Side-chain replacements in a nanobody directed at a Rhodococcus DUF3263 protein

The target is a DUF3263 domain-containing protein from Rhodococcus, or possibly one domain of it: MTKDELAMLDFAVKWAPFGGGDEHILPEFGVFPAVFYRRLQRLLTRHPSVNDSVRRRLDELCTVKLTPARPDRRRSHSRVPTMH

The starting binder is a nanobody (VHH): EVQLVESGGGLVQPGGSLRLSCAASGVTSSFIYMGWFRQAPGKGREFVATHSLITNGARTNYADSVKGRFTISRDNAGNSVYLQMNSLRAEDTAVYYCLFISFRGPSPSEPYAYWGQGTQVTVSS

The predicted pose of the binder on its target:
Amino acid sequence: MTKDELAMLDFAVKWAPFGGGDEHILPEFGVFPAVFYRRLQRLLTRHPSVNDSVRRRLDELCTVKLTPARPDRRRSHSRVPTMH
Amino acid sequence: EVQLVESGGGLVQPGGSLRLSCAASGVTSSFIYMGWFRQAPGKGREFVATHSLITNGARTNYADSVKGRFTISRDNAGNSVYLQMNSLRAEDTAVYYCLFISFRGPSPSEPYAYWGQGTQVTVSS
Repeated sequence: MTKDELAMLDFAVKWAPFGGGDEHILPEFGVFPAVFYRRLQRLLTRHPSVNDSVRRRLDELCTVKLTPARPDRRRSHSRVPTMH
Repeated sequence: EVQLVESGGGLVQPGGSLRLSCAASGVTSSFIYMGWFRQAPGKGREFVATHSLITNGARTNYADSVKGRFTISRDNAGNSVYLQMNSLRAEDTAVYYCLFISFRGPSPSEPYAYWGQGTQVTVSS
């Protein structure tokens, strides 16, 4: 697993409880969210070393993000102050 | 319900050391991400360090501003995380918060994040 792939996983895990961190993807990775989630989805299928519960949850996130728009569901019951 | 309690903050002179602790209480969880963030007066909350089990083997990451000075670790049970802070500088003055993430939260379809209340670190210049 490359350094760039590990960075994508770390980012996705950090933001998953908060709905994905989409506004931070372009500044951090230089790609739009759809490209990021397609790459993440492929990463999850290629690397058996990813923790199984992490793979399952991030696969679900990618599916949601790559599916046509739904009514807004803004919050999980966790709240995060502004993070860098 | 999981509650996180930070401790170990205080007042210290530049060049000094502090060790922060964050302990989870309540129902035992499999935490895959345990990290430290800090917030200085008038600024947003920023990343400091993380210990994660996202892949095989533990991985640690540090903000560039703290590399070589701060060390993150966890206990064997996996319910506490520590931040050893050496060579402290005035710019390290902040409230330090721990963040634990479990993908076995109250809802099986949602990851669950827990924040501590924070501990003050003050480095007098």

The target site combines helical residues, including Leu6, Asp10, Val13, Val54 and Arg57, with loop residues such as Pro17, Phe18, Ser49 and Asn51. The nanobody reaches it mainly through CDR2 and CDR3. Numbering is sequential along each chain and follows no antibody scheme. All structures and binding outcomes here are computed, not measured. Each mutant is made from the running best, initially the starting binder, and compared with it.

1. Replacing binder Tyr112 with Phe and Ala113 with Thr, both in CDR3, causes a large predicted loss. Tyr112 has no lasting target contact, while Ala113 rests against target Pro17 and Phe18. The mutant cannot be placed reliably, so its contacts are unknown, but a branched threonine may crowd that spot.

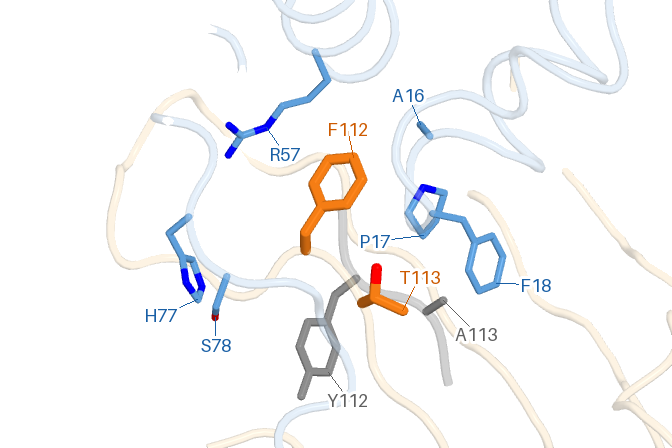
Ala113 to Thr and Tyr112 to Phe near target Pro17 and Phe18, with old side chains gray, new ones orange and target residues blue. The close-ups each come from a single predicted structure, whose polar contacts are dashed; some don't hold up in repeat predictions, and the text doesn't count them.

2. With binder Ile32 to Met in CDR1 and Thr55 to Gln in CDR2, predicted affinity decreases sharply. The original residues touch target Val54 and Met1, respectively. Both replacements are longer and more flexible, but no dependable binding arrangement emerges to show which matters.

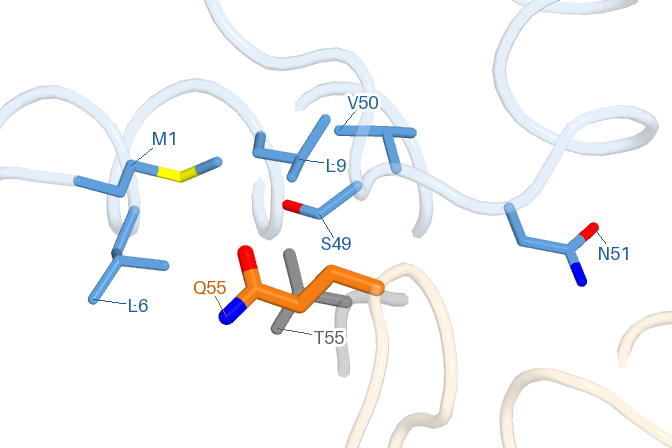
Thr55 to Gln beside target Met1, Leu6 and Ser49.

3. The CDR3 replacements Pro106 to Ala and Pro111 to Asp rank far higher. Binder position 106, previously without a steady partner, now meets target Arg56 and Glu60. Asp111 gives up proline's contact with target Ala16, keeps Pro17 and forms a salt bridge with Arg57. Elsewhere, binder Leu99 gains target Phe18, while binder Asn61 loses its hydrogen bond to target Asp10. The charge pair is a plausible source of the gain, though removing two prolines may also let the loop settle differently. Both replacements enter the running best.

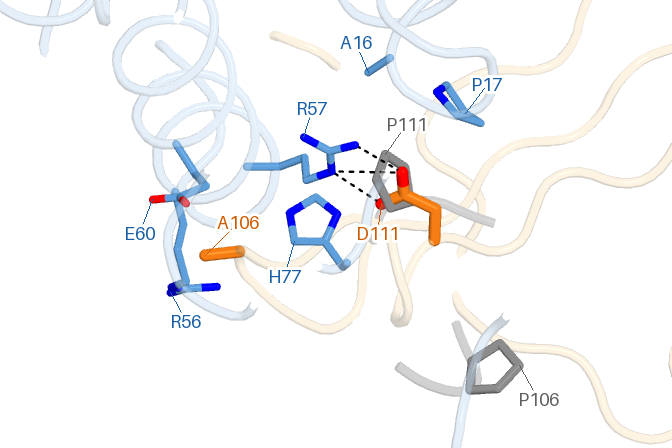
Pro111 to Asp and Pro106 to Ala with target Pro17, Arg56, Arg57 and Glu60.

4. Binder Ile54 to Val (CDR2) with Phe103 to Lys (CDR3) is predicted to diminish binding greatly. Ile54 lies against target Leu9, Asp10, Val13 and Val54, and Phe103 spans Val13, Ala16, Pro17, Ser53, Val54 and Arg57. The mutant's placement is uncertain. Shortening one hydrophobic residue and charging the other probably leaves this largely nonpolar surface poorly covered.

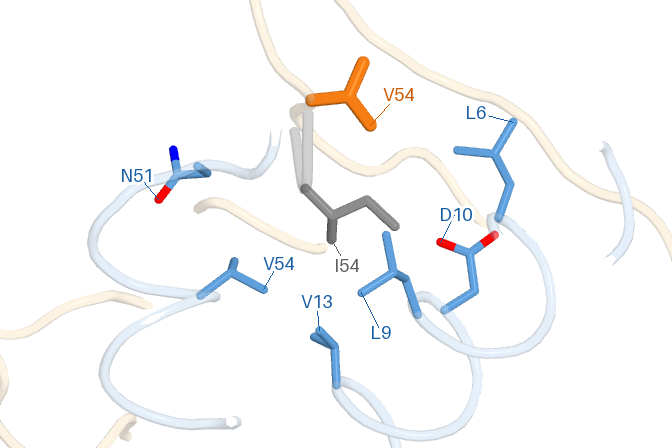
Ile54 to Val, laid onto the earlier pose, near target Leu9, Val13 and Val54.

5. At the same binder positions, Ile54 to Glu and Phe103 to Tyr also rank far lower, again without a trustworthy model of the complex. Glutamate would bring negative charge toward target Asp10, and tyrosine would add a hydroxyl to a mostly nonpolar contact. Either could be costly.

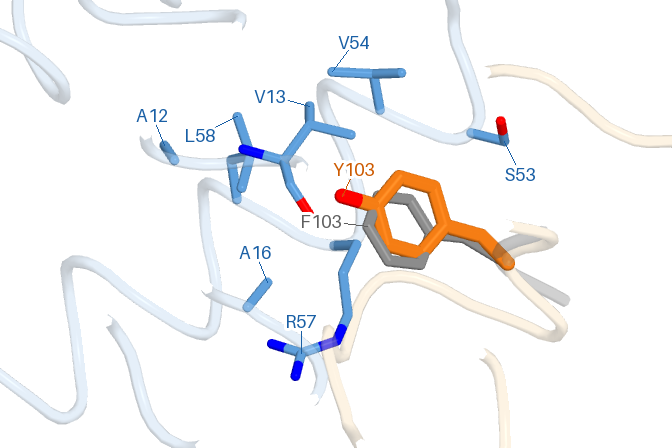
Phe103 to Tyr, laid onto the earlier pose, among target Val13, Ala16, Val54 and Arg57.

6. Predicted binding is much reduced by binder Asn56 to Arg (CDR2) and Leu99 to Trp (CDR3). Arg56 of the binder keeps the backbone hydrogen bond to target Ser49, and Trp99 still touches target Phe18. Binder Phe37 loses target Lys14, perhaps displaced by the larger ring, but the contacts otherwise explain little.

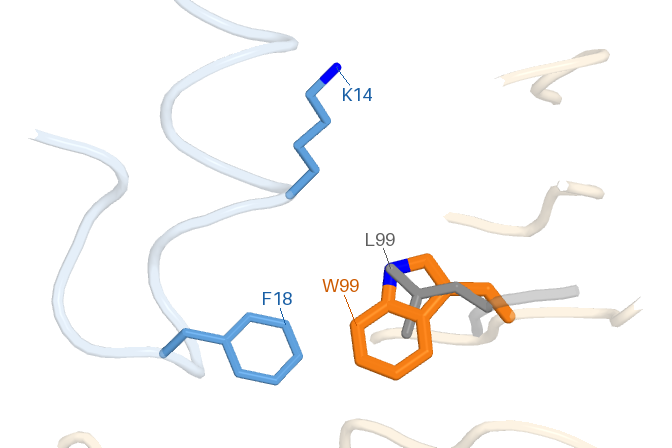
Leu99 to Trp beside target Lys14 and Phe18.

7. A large predicted loss follows binder Ile54 to Asp and Ala106 to Lys, and the complex is too uncertain to interpret. Aspartate would put a carboxylate in isoleucine's hydrophobic site beside target Asp10. Lysine might pair with target Glu60, but would also approach the like charge of target Arg56.

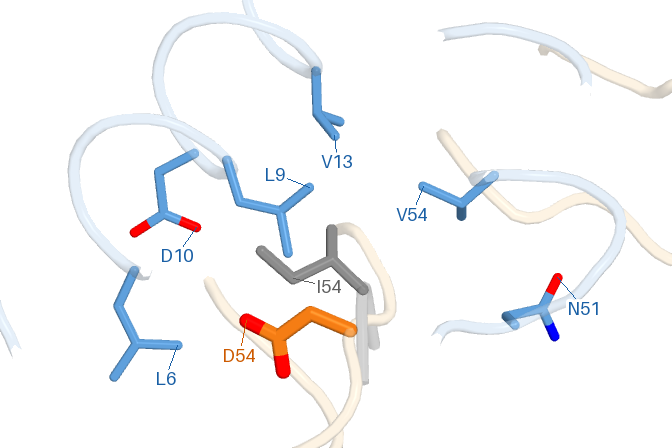
Ile54 to Asp near target Leu9, Asp10 and Val13.

8. Binder Ser52 to Asp (CDR2) and Gly105 to Leu (CDR3) lower predicted affinity steeply. Ser52 hydrogen-bonds to target Asp10, whereas aspartate sets two negative charges close together. Leu105 reaches target Ser53, but binder Ile54, Leu99 and Pro108 each lose a contact. Repulsion and a disturbed CDR3 could both contribute.

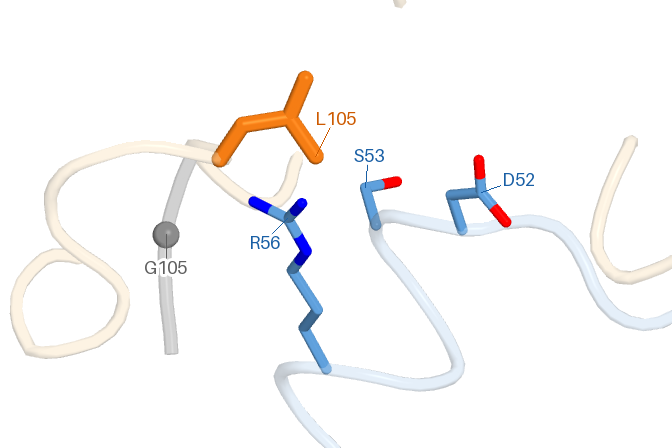
Gly105 to Leu beside target Asp52, Ser53 and Arg56.

9. The mutant carrying binder Tyr33 to Leu (CDR1) and Phe103 to Leu ranks lower. Leu33 preserves contact with target Val13 and Lys14. Leu103 gains a backbone hydrogen bond to target Ser53 but no longer covers Ala16 or Val54, and binder Asn56 leaves target Ser49. Leucine seems to fill the site less completely than the phenyl ring.

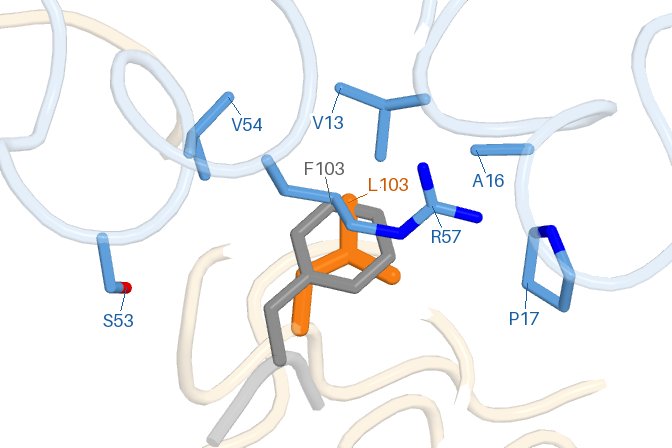
Phe103 to Leu among target Val13, Ala16, Pro17, Ser53, Val54 and Arg57.

10. Predicted affinity decreases greatly with binder Tyr33 to Val and Phe103 to Tyr. Val33 keeps target Val13 but loses Lys14. Tyr103 hydrogen-bonds to the backbone of target Val13 while losing Ala16 and Pro17, and CDR2 sheds contact with target Met1 and a hydrogen bond to Ser49. The new bond apparently does not repay the lost contacts.

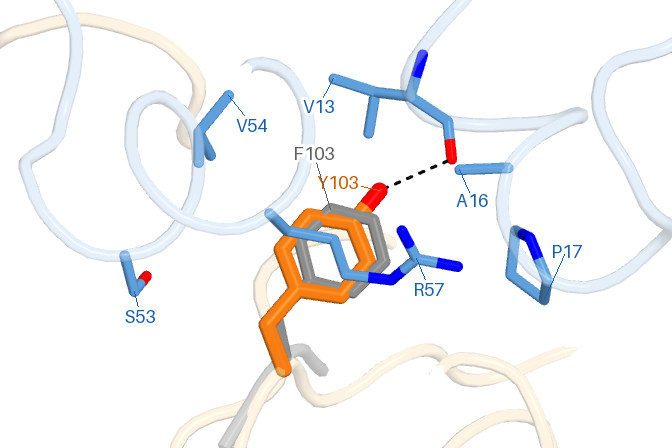
Phe103 to Tyr with target Val13, Ala16, Pro17 and Arg57.

11. Predicted binding is improved by Leu53 to Ser and Gly57 to Glu in CDR2. Binder Ser53 retains leucine's backbone hydrogen bond to target Asn51, and position 57 has no steady partner before or after. Binder Asn56 adds a hydrogen bond to the backbone of target Ser49. The benefit may be indirect, through loop shape or a more polar surface. Both replacements are carried forward.

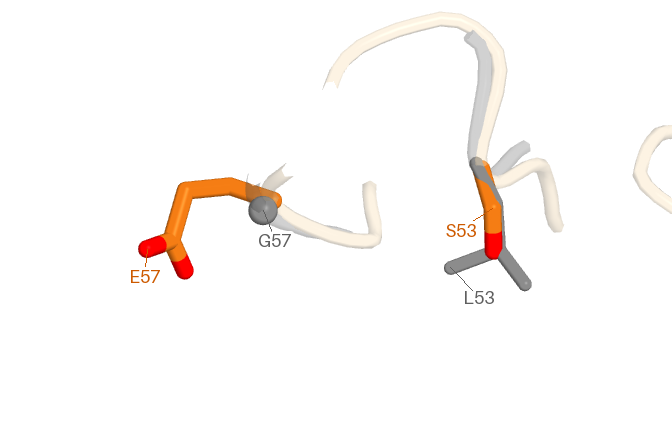
Leu53 to Ser and Gly57 to Glu, with no target residue close enough to be drawn.

12. Binder Ala58 to Asp (CDR2) and Ala106 to Ser leave predicted binding essentially unchanged. Position 58 stays clear of the target, and Ser106 touches target Arg56 as well as Glu60. Binder Asn56 loses its added hydrogen bond, which suggests that this bond alone does not explain the previous gain. The running best is retained.

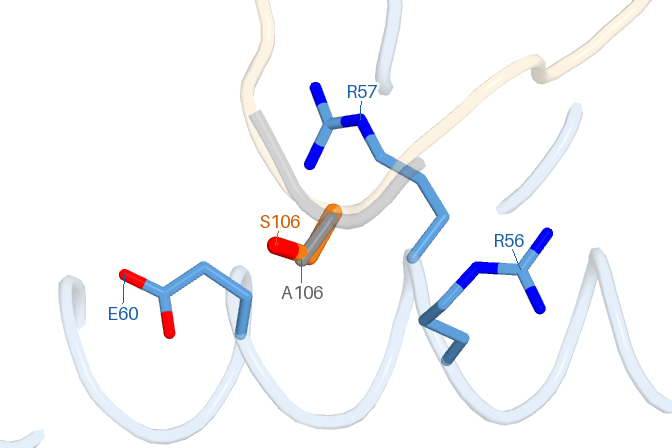
Ala106 to Ser beside target Arg56, Arg57 and Glu60.

13. In CDR3, Arg104 to Thr and Asp111 to Leu produce a large predicted loss. Binder Arg104 only grazes target Arg56, and threonine makes no steady contact. Leu111 still lies against target Pro17 and Arg57 but cannot form the salt bridge, suggesting that charge matters here beyond simple contact. Target Phe18 also loses its contact with binder Leu99.

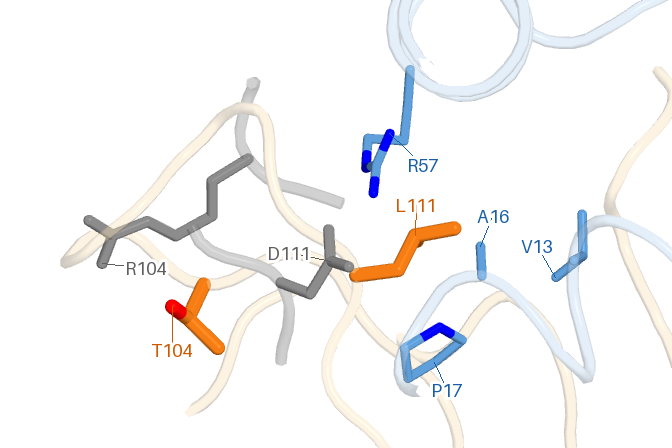
Asp111 to Leu and Arg104 to Thr with target Ala16, Pro17 and Arg57.

14. Binder Thr55 to Trp and Ala113 to Val are predicted to diminish binding substantially. Trp55 exchanges target Met1 for Leu6, and Val113 touches Phe18 as well as Pro17. However, CDR2 loses hydrogen bonds to target Asn51 and Ser49, and binder Leu99 loses Phe18. The added bulk may push neighbours out of position, consistent with mutants 1 and 2.

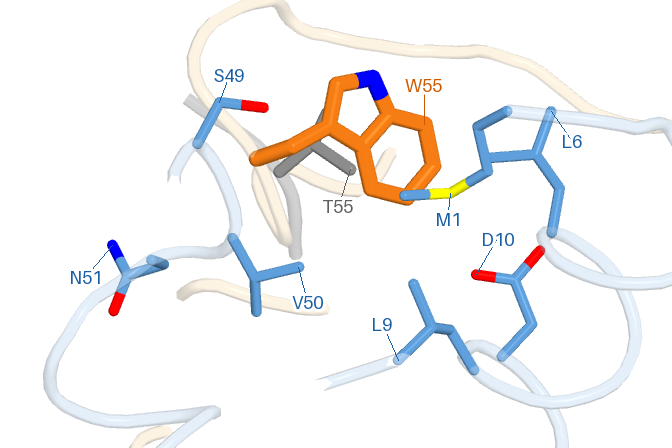
Thr55 to Trp near target Met1, Leu6, Ser49 and Asn51.

15. Binder Ser52 to Arg with Asp111 to Gly ranks far lower, and no reliable arrangement is found. Glycine removes the salt bridge to target Arg57. Arginine would complement target Asp10, which Ser52 now only brushes, but may be too large for the space.

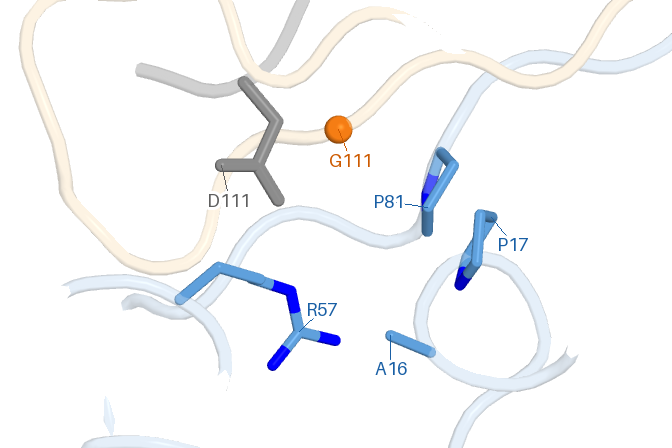
Asp111 to Gly beside target Ala16, Pro17 and Arg57.

16. Binder Ile54 to Glu and Pro108 to Trp (CDR3) strongly reduce predicted binding. Trp108 keeps proline's contact with target Arg57. Glu54 retains contact with target Leu9, Asp10 and Val13 and the backbone hydrogen bond to Asn51, but its charge sits close to Asp10. This supports the repulsion inferred for mutants 5 and 7, although tryptophan may share the cost.

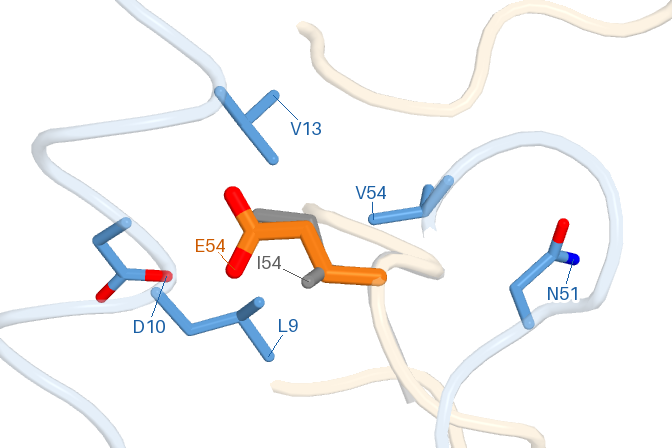
Ile54 to Glu among target Leu9, Asp10, Val13 and Asn51.

17. Predicted affinity decreases markedly with binder Arg59 to Thr (CDR2) and Asp111 to Asn. Thr59 loses both the contact with target Leu6 and the salt bridge to Asp10. Asn111, similar to aspartate in size but neutral, leaves target Arg57 and only skims Pro17. Losing both charge pairs probably explains the result, though their shares cannot be separated.

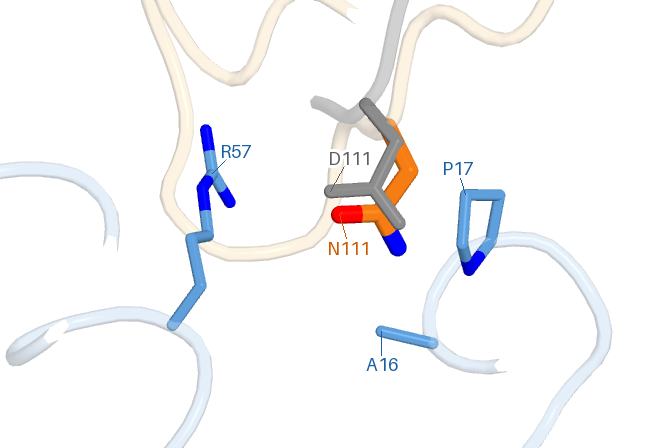
Asp111 to Asn near target Ala16, Pro17 and Arg57.

18. The CDR3 replacements Arg104 to Lys and Gly105 to Arg give a predicted loss. Lys104 has no steady partner, and Arg105 makes only glancing contact with target Arg57. Binder Leu99 and Trp115 lose target Phe18, and binder Ala106 loses Glu60. As with Leu105, a large side chain in place of glycine may reshape the loop.

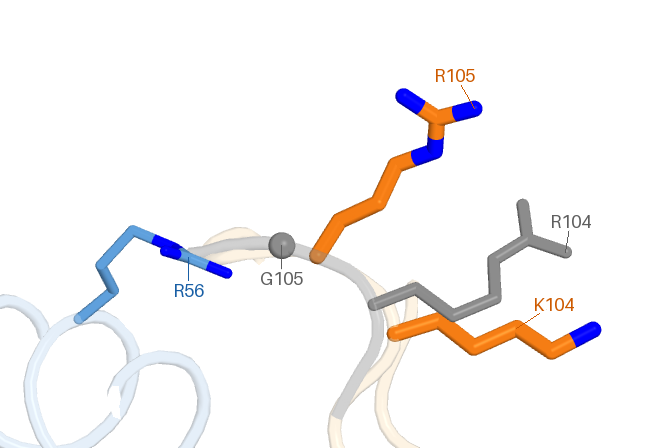
Gly105 to Arg and Arg104 to Lys near target Arg56.

The best design overall is mutant 11, which carries Leu53 to Ser, Gly57 to Glu, Pro106 to Ala and Pro111 to Asp. It ranks far above the starting binder, and its interface is predicted with confidence.

Its sequence is: EVQLVESGGGLVQPGGSLRLSCAASGVTSSFIYMGWFRQAPGKGREFVATHSSITNEARTNYADSVKGRFTISRDNAGNSVYLQMNSLRAEDTAVYYCLFISFRGASPSEDYAYWGQGTQVTVSS

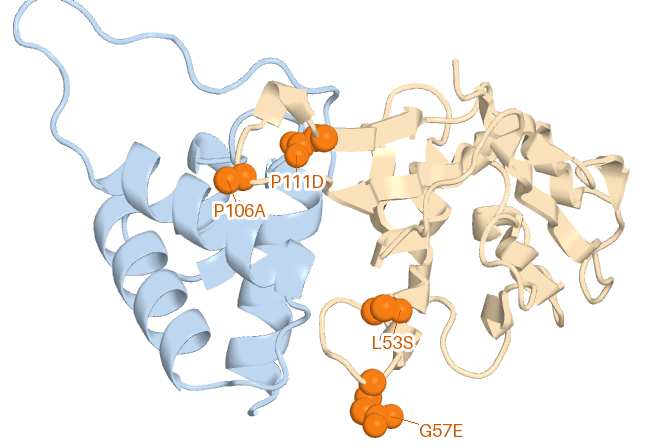
The final complex, with the target pale blue, the binder pale orange and side chains that differ from the start as orange spheres.

Because every mutant carries two replacements, preferences at single positions remain inferences. The predictions favor a hydrophobic centre, with binder Ile54 against target Leu9 and Val13, Phe103 spanning Val13, Ala16, Pro17 and Val54, and Tyr33 covering Val13 and Lys14. Two charge pairs flank it, binder Arg59 with target Asp10 and binder Asp111 with target Arg57. CDR2 adds backbone hydrogen bonds to target Ser49 and Asn51, and accepts polar residues at 53 and 57.

The predictions disfavor acidic residues at binder positions 52 and 54, beside target Asp10, a neutral residue at 111, and a smaller or more polar substitute for Phe103. They also favor keeping Ser52, Thr55, Leu99, Gly105 and Ala113 no larger than they are, with a small residue such as alanine or serine at 106.